# Antibody substitutions at a helix-and-loop site on ArdA

ArdA is an antirestriction protein, a type of protein that shields incoming DNA from bacterial restriction enzymes. The target here comes from Leuconostoc, and its sequence may represent a single domain. The site consists of a short loop and the helical segments on either side.

Target sequence: MIKFSEIKIFVGAVNVPSLGQWFTLPVSPNRVTQVLTEKGAIGSGTGNEEIIISDYEAPFKIDPYESIVKLNNMVESAKRAVENGVDEQTLADLYSHG

The binder is an antibody Fv, whose heavy-chain and light-chain variable domains begin as follows: VH: DVQLQESGPSLVKPSQTLSLTCSVTGDSVTSSSWSWIRKFPGNRLEYMGYVSSEGGTYYNPSLKSRISITRDTSKNQYYLDLNSVTTEDTATYYCANRTKGYWGQGTLVTVSA VL: DIVLTQSPATLSVTPGNSVSLSCRASQSVAPFLHWYQQKSHESPRLLIKFVSIRTSGIPSRFSGSGSGTDFTLSINSVETEDFGMYFCQQLLNTPTTFGGGTKLEIK

Predicted complex (target, then binder):
């Protein structure tokens, strides 16, 4: 099982989902935007201003259009609960079904 | 079925160490985190700490250096030691697994001269 | 520490009526909140885990809801066996903390 401290997302441009980069959560949405702009994946003159999560390594399913802010909060809360003694498998089960 | 049973003295004098044992049957003390929780007169619950599946410990900062939680994997038991007790430590003490919801029956410990 | 405030402190109800018990957290804890029942001379019993998931064997008249800082335990058609103390517990932050409890008693 992938640990909650090791969650990664591949974020790319909506029109070209493979044009992107892997990021370990938590990650600043501004940093994601900056990196994808520097790659020429999004921004002025590209015709592409939206991002998509086109792949991930996580113990639960991630919606392609899920909020990075929401994912960061989920990951930080999960890591805190694990430090407080909550089993990672219990959290994975919780997030997979609900 | 998983059962937890507390054992130890029911009366402890101030300044002494309160020592309790939790015996676990139906599950392994190494399978998850196992906790001590106490209930004061007036129904206030206080989480005291845990021992993890790997043997690491967490202690509530309110108890600081007074608390020690240990285990004996060969006996499938874990233990509470609470040093330098006062009458304010009078409570019902429970062993528990808070994520699986298992609780012992509890043991009342009175701290009195 | 995260403070959990339960209200009301005492709730008197006639069997057959429905009730709601409140738990408010001093900061966001969802979904890391459990509900317990404790009857006289018994151990606490885990009713609802993670806000809304009934523990195996808990009757369907018990349900949980809430988000962020505000959580509710609902009991539809209270039965005589339901009278007792109800506690909420947060598991997000160390130390784990409990609410002060709500006593459910016969009217």
């Amino acid at each position: 099982m992938i640990k909650f401290s090791e969650i990664k997302i591949f974020v790319g441009a909506v029109n070209v989902p493979s044009l992107g980069q892997w990021f370990t959560l938590p990650v600043s949405p501004n940093r994601v935007t900056q990196v994808l702009t520097e790659k020429g994946a999004i921004g002025s003159g590209t015709g592409n201003e939206e991002i998509i999560i086109s792949d991930y390594e996580a113990p639960f399913k991630i919606d392609p259009y899920e909020s990075i802010v929401k994912l960061n909060n989920m990951v930080e809360s999960a890591k805190r609960a694990v430090e407080n003694g909550v089993d990672e498998q219990t959290l994975a089960d919780l997030y997979s079904h609900g | 079925d998983v059962q937890l049973q507390e054992s130890g003295p029911s009366l402890v004098k101030p300044s002494q160490t309160l020592s309790l044992t939790c015996s676990v049957t139906g599950d392994s003390v190494t399978s998850s985190s196992w906790s001590w929780i106490r209930k004061f007169p007036g129904n206030r619950l206080e989480y005291m700490g845990y021992v993890s599946s790997e043997g690491g410990t967490y202690y509530n900062p309110s108890l600081k250096s007074r608390i020690s939680i240990t285990r004996d994997t060969s006996k499938n038991q874990y233990y509470l030691d609470l040093n330098s007790v006062t009458t304010e430590d009078t409570a019902t003490y429970y062993c528990a697994n808070r994520t699986k919801g298992y609780w012992g029956q509890g043991t009342l410990v009175t701290v009195s001269a | 520490d995260i403070v959990l405030t339960q209200s009301p402190a005492t709730l008197s109800v006639t069997p057959g009526n429905s009730v709601s018990l409140s738990c408010r957290a001093s900061q966001s804890v969802a979904p890391f909140l459990h509900w317990y029942q404790q009857k006289s001379h018994e151990s606490p019993r885990l009713l609802i885990k993670f806000v809304s998931i009934r523990t195996s064997g808990i009757p369907s008249r018990f349900s949980g809801s809430g988000s962020g800082t505000d959580f509710t335990l609902s009991i539809n058609s209270v039965e005589t066996e339901d009278f007792g103390m109800y506690f909420c517990q947060q598991l997000l932050n160390t130390p784990t903390t409990f609410g002060g409890g709500t006593k459910l008693e016969i009217k």

Residues are numbered sequentially along each chain, without an antibody numbering scheme. On the target, S77, R80, A81, E83 and N84 are helical, G85, V86 and D87 form the loop, and T90, L91, L94 and Y95 are helical again. Plausible as they may be, the structures and binding effects below are predictions, and none has been measured. Each design is made from the working design, the best up to that point, and compared with it.

## The edge of the site and the light-chain loops

The first design, heavy-chain S32G, leaves predicted affinity about level. The serine, in CDR-H1, only grazes target D87, and glycine makes no lasting contact. The hydroxyl apparently contributes little, and the starting sequence remains the working design.

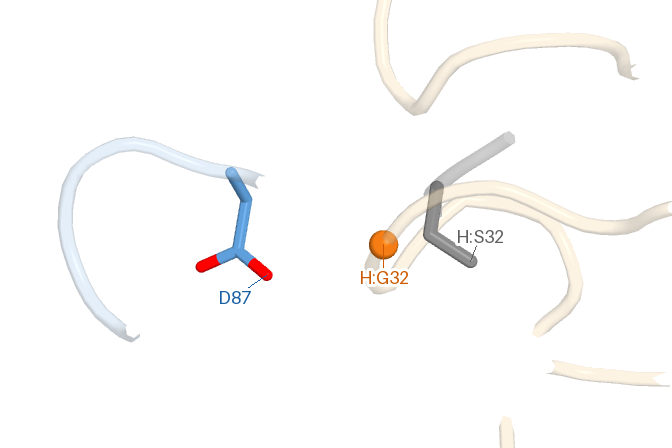
Heavy-chain S32G beside target D87, with the old side chain in gray, the new one in orange and target residues in blue. Each close-up shows one of several predicted models, with close polar atoms joined by dashes; the text goes by what most predictions agree on, which may be fewer bonds.

One would expect the next design, light-chain N93K, to bind far more weakly. The backbone of this CDR-L3 asparagine hydrogen-bonds to target N84, whereas the lysine variant has no reliable pose. Lysine has the same backbone groups, so the cause may be a change in loop shape, or a positive charge brought near target R80. Asparagine stays.

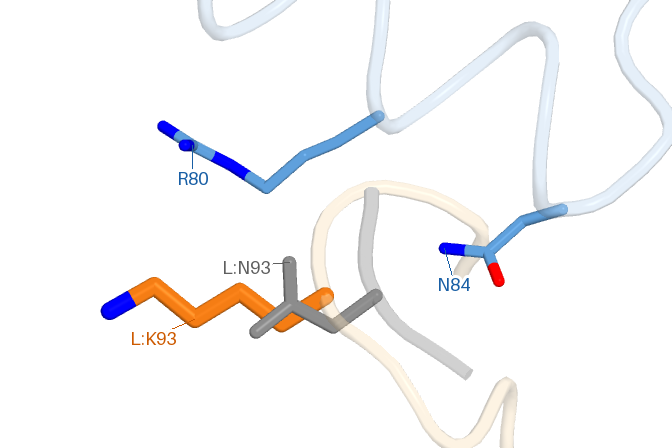
Light-chain N93K with target R80 and N84.

With light-chain F32D, the modelled binder holds the target much less firmly. The CDR-L1 phenylalanine rests against target S77, A81 and L91, a largely nonpolar patch spanning both helices. No dependable pose emerges with aspartate, which probably covers too little of the patch and is costly to pull out of water. The substitution is rejected.

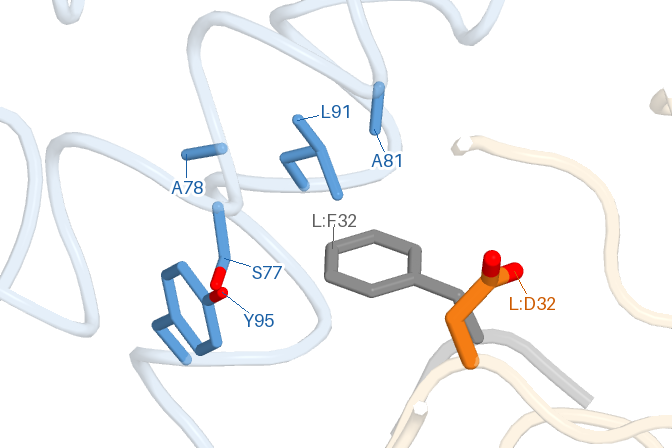
Light-chain F32D laid onto the earlier pose, with target S77, A78, A81, L91 and Y95.

Combining light-chain L92H and N93F lowers predicted affinity sharply. The leucine normally lies against target S77 and R80, next to the asparagine's backbone bond to N84, but the variant cannot be placed with confidence. Adjacent rigid rings may crowd CDR-L3, although the effects of the two cannot be separated. Neither is kept.

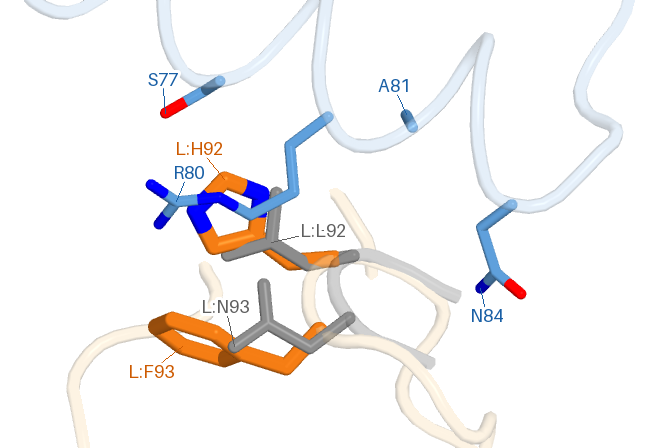
Light-chain L92H and N93F laid onto the earlier pose, with target S77, R80, A81 and N84.

Light-chain F50Q with L91R also shows a large loss in computed affinity. In the working design, light-chain F50 of CDR-L2 covers target T90 and L94, while light-chain L91 touches target V86 and bonds to N84 through its backbone. The variant's pose is uncertain. Each substitution puts a polar group against nonpolar surface, so either could be responsible, and both are dropped.

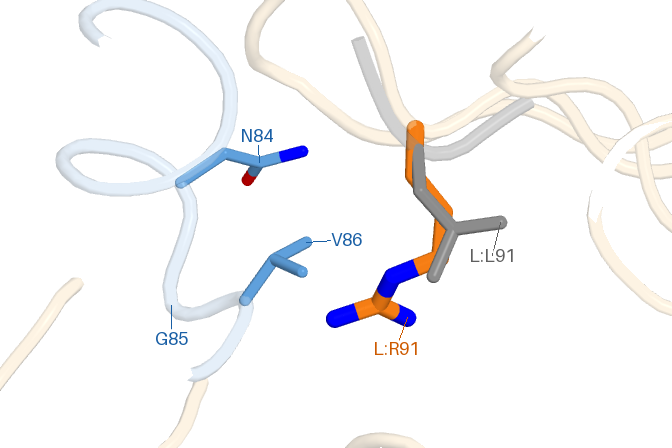
Light-chain L91R laid onto the earlier pose, with target N84, G85 and V86.

## Along the helix from S77 to N84

Light-chain P31L together with T94K improves predicted binding. The proline only brushes target L94, and the leucine has no persistent contact. Lysine lies against target N84, as threonine does, while light-chain L91 loses its contact with V86. These changes do not explain the gain. Lysine's reach and charge may suit the vicinity of target E83, or removing proline may relax CDR-L1, but neither substitution is tested alone. Both enter the working design.

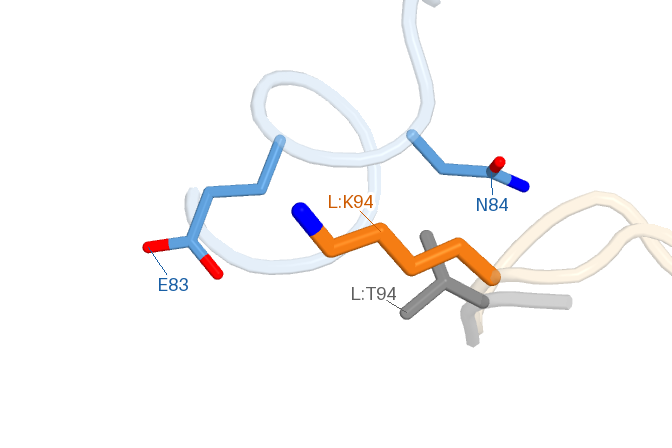
Light-chain T94K with target E83 and N84.

Heavy-chain S33H with R98N gives a loss in predicted affinity. In the working design, the serine hydrogen-bonds to the backbone of target G85, and the CDR-H3 arginine lies against N84, bonding to both its side chain and its backbone. Histidine bonds instead to the E83 backbone and touches N84 and G85, while the shorter asparagine makes no stable contact.

Heavy-chain Y50 also loses its contacts with N84 and G85. The light chain gains contacts with target N84, V86 and L94, but these seem not to make up for the disruption on the heavy-chain side. The pair is discarded.

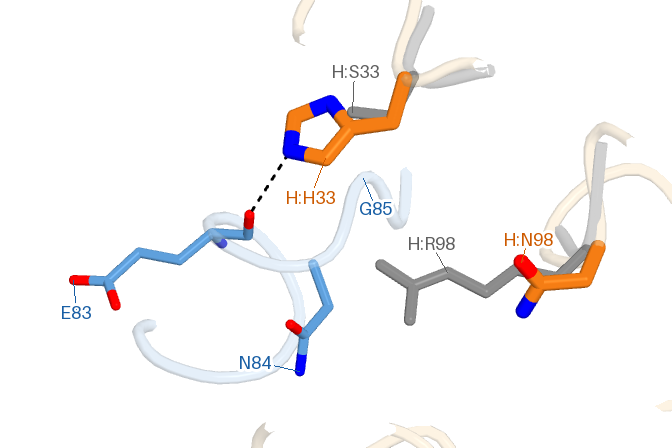
Heavy-chain S33H and R98N with target E83, N84 and G85, the old binder laid onto the new pose.

The light-chain A30D design is expected to bind more tightly than the working design. Alanine, in CDR-L1, scarcely reaches target S77, whereas aspartate sits against it and forms a hydrogen bond. A carboxylate is a good acceptor for a serine hydroxyl, and at the margin of the site it can probably stay partly hydrated. This would explain why aspartate suits light-chain position 30 but not the nonpolar surroundings of position 32. A30D is carried forward.

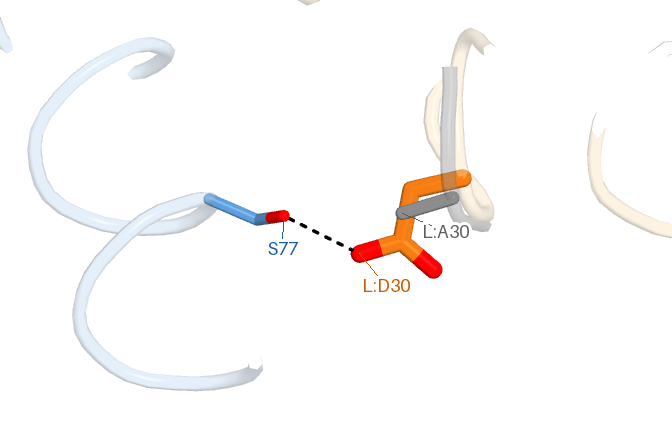
Light-chain A30D with target S77.

## The nonpolar surface around target V86 and L91

With light-chain F50L and N93S, the binder is predicted to hold the target less firmly. The phenylalanine's contacts with target T90 and L94 give way to a leucine contact with Y95. The asparagine, by now only skimming target R80 and N84, becomes a serine with no regular partner. The binder adopts a different pose, so the loss cannot be traced to one contact or one substitution. The working design is unchanged.

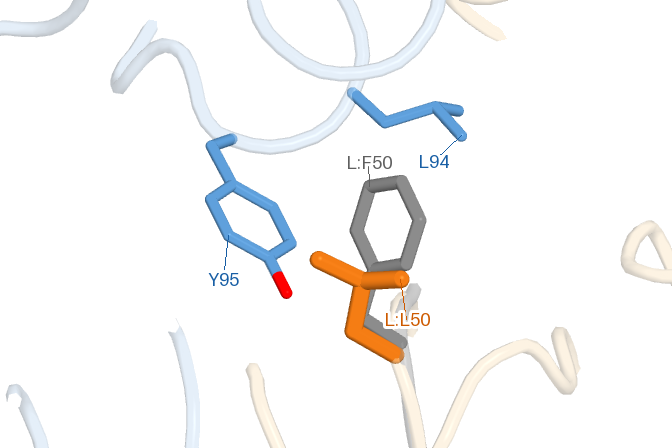
Light-chain F50L with target L94 and Y95, the old binder laid onto the new pose.

Heavy-chain T99S causes a steep fall in predicted affinity. The CDR-H3 threonine presses against target V86, and serine, lacking only a methyl group, does not sustain that contact. The hydrogen bonds from heavy-chain S33 and Y50 to the G85 backbone disappear too. The methyl group therefore appears to help seat the target loop where its neighbours can bond to it, and threonine is retained.

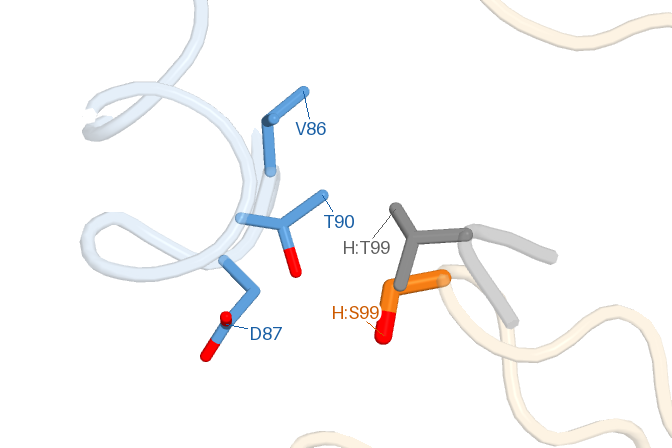
Heavy-chain T99S with target V86, D87 and T90.

Heavy-chain Y50L paired with light-chain F32L produces a large computed loss in affinity. The CDR-H2 tyrosine lies over target N84 and G85 and bonds to the backbone of E83 and G85, while the phenylalanine covers target S77, A81 and L91. No convincing pose is found without them. Leucine offers neither a hydroxyl nor a flat ring, so both positions may suffer, in unknown proportion. Neither substitution is adopted.

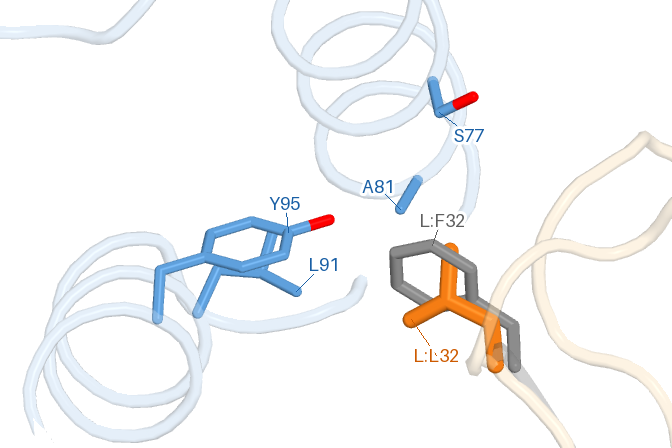
Light-chain F32L with target S77, A81, L91 and Y95.

Light-chain F32H with N93G greatly weakens predicted binding. The phenylalanine's packing on target S77, A81 and L91 and the asparagine's faint contacts give way to an ill-defined pose. Histidine keeps a ring but is smaller and more polar, and glycine may loosen CDR-L3. The result is consistent with a preference for phenylalanine without isolating it, and the pair is set aside.

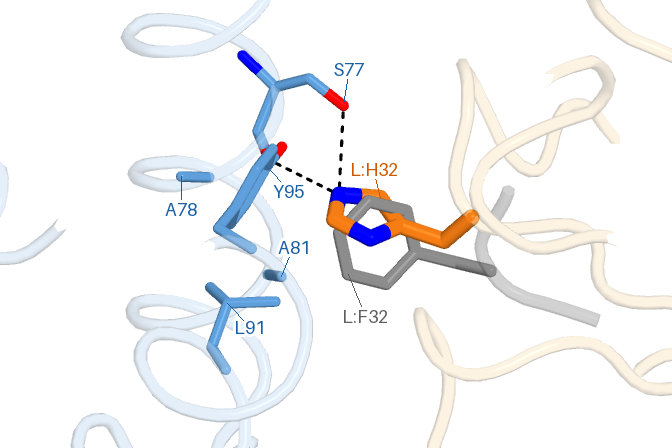
Light-chain F32H with target S77, A78, A81, L91 and Y95.

For light-chain F50I, predicted affinity is roughly unchanged. Where phenylalanine touches target T90 and L94, isoleucine touches V86, T90 and L91. Light-chain I53 now reaches T90, heavy-chain T99 meets G85, and heavy-chain R98 bonds to the E83 backbone. In exchange, heavy-chain S33 loses its bond to G85, and heavy-chain Y50 its bond to E83 and its packing on N84.

These gains and losses seem to cancel, suggesting that a branched hydrophobic side chain can stand in for the ring. With no clear advantage to isoleucine, the working design keeps phenylalanine.

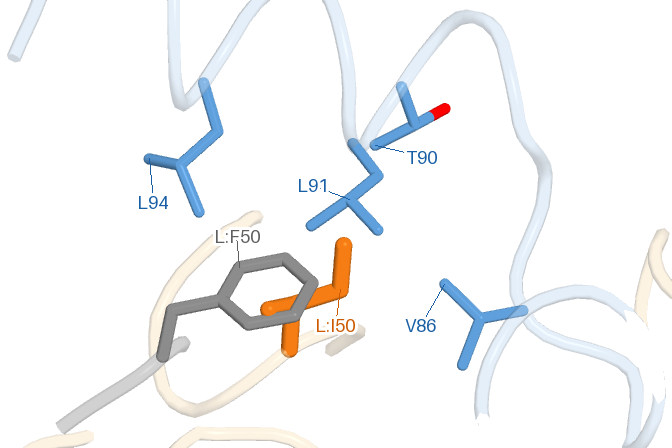
Light-chain F50I with target V86, T90, L91 and L94.

## CDR-L3 beside N84

Light-chain N93K, applied to the present working design, is again expected to bind far more weakly. The asparagine has only marginal contact with target R80 and N84, yet lysine once more leaves no trustworthy pose. Lost contacts cannot account for so large an effect, which points instead to loop shape or unfavorable charge. Asparagine remains.

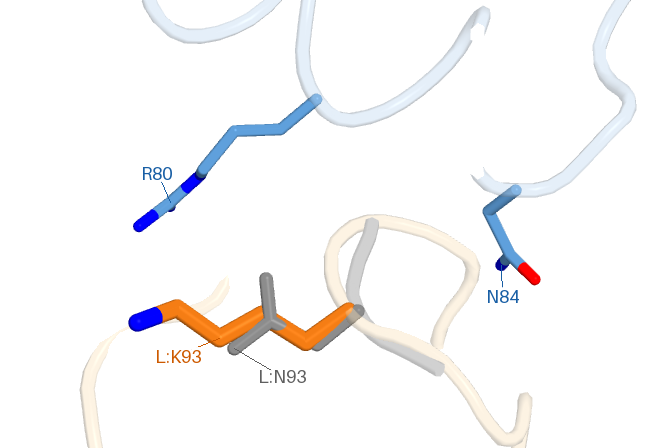
Light-chain N93K laid onto the earlier pose, with target R80 and N84.

With light-chain L91G, the modelled binder holds the target less firmly. Glycine preserves the leucine's backbone hydrogen bond to target N84, but heavy-chain R98 no longer packs against N84, and light-chain L31 gains a contact with target L94. The leucine side chain may support the residues around N84 or restrain CDR-L3, so it is kept.

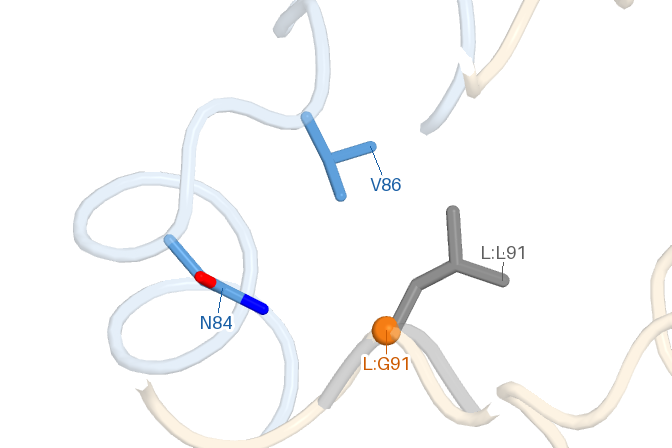
Light-chain L91G with target N84 and V86.

## The interface as a whole

The best design carries light-chain A30D, P31L and T94K, with the heavy chain unaltered. It is predicted to bind far better than the starting design, though confidence in its interface is only moderate. In this model, light-chain K94 also hydrogen-bonds to the backbone of target E83.

Final sequence: VH: DVQLQESGPSLVKPSQTLSLTCSVTGDSVTSSSWSWIRKFPGNRLEYMGYVSSEGGTYYNPSLKSRISITRDTSKNQYYLDLNSVTTEDTATYYCANRTKGYWGQGTLVTVSA VL: DIVLTQSPATLSVTPGNSVSLSCRASQSVDLFLHWYQQKSHESPRLLIKFVSIRTSGIPSRFSGSGSGTDFTLSINSVETEDFGMYFCQQLLNKPTTFGGGTKLEIK

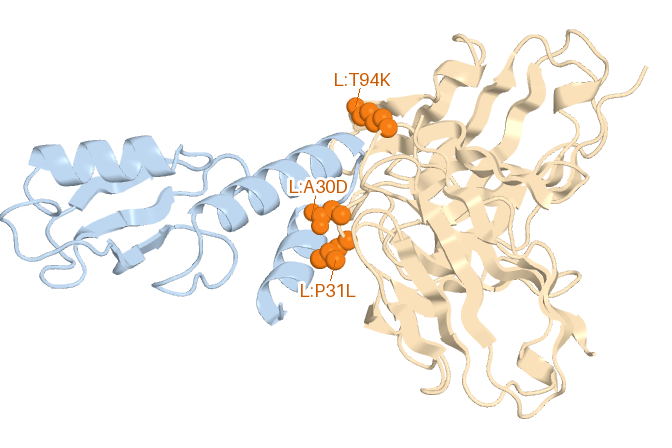
The whole final complex, with the target in pale blue, the binder in pale orange and side chains that differ from the start as orange spheres.

The predictions favor a binder that surrounds target E83, N84 and G85 with hydrogen bonds, many of them to the backbone. Heavy-chain S33, Y50 and R98 supply these from a small hydroxyl, a phenolic ring and a long donor, joined by light-chain K94, T96 and the backbone of light-chain L91. Beside this polar centre, target V86 favors the methyl-bearing threonine at heavy-chain 99.

On the helices, the models prefer phenylalanine at light-chain 32, phenylalanine or isoleucine at light-chain 50, and an acceptor such as aspartate at light-chain 30, facing target S77. They also favor keeping light-chain L91 and N93, and more tentatively L92. The changes to avoid are charge on the nonpolar patch, lysine at light-chain 93, and trimming heavy-chain T99 or light-chain L91, whose side chains appear to support their neighbours' contacts.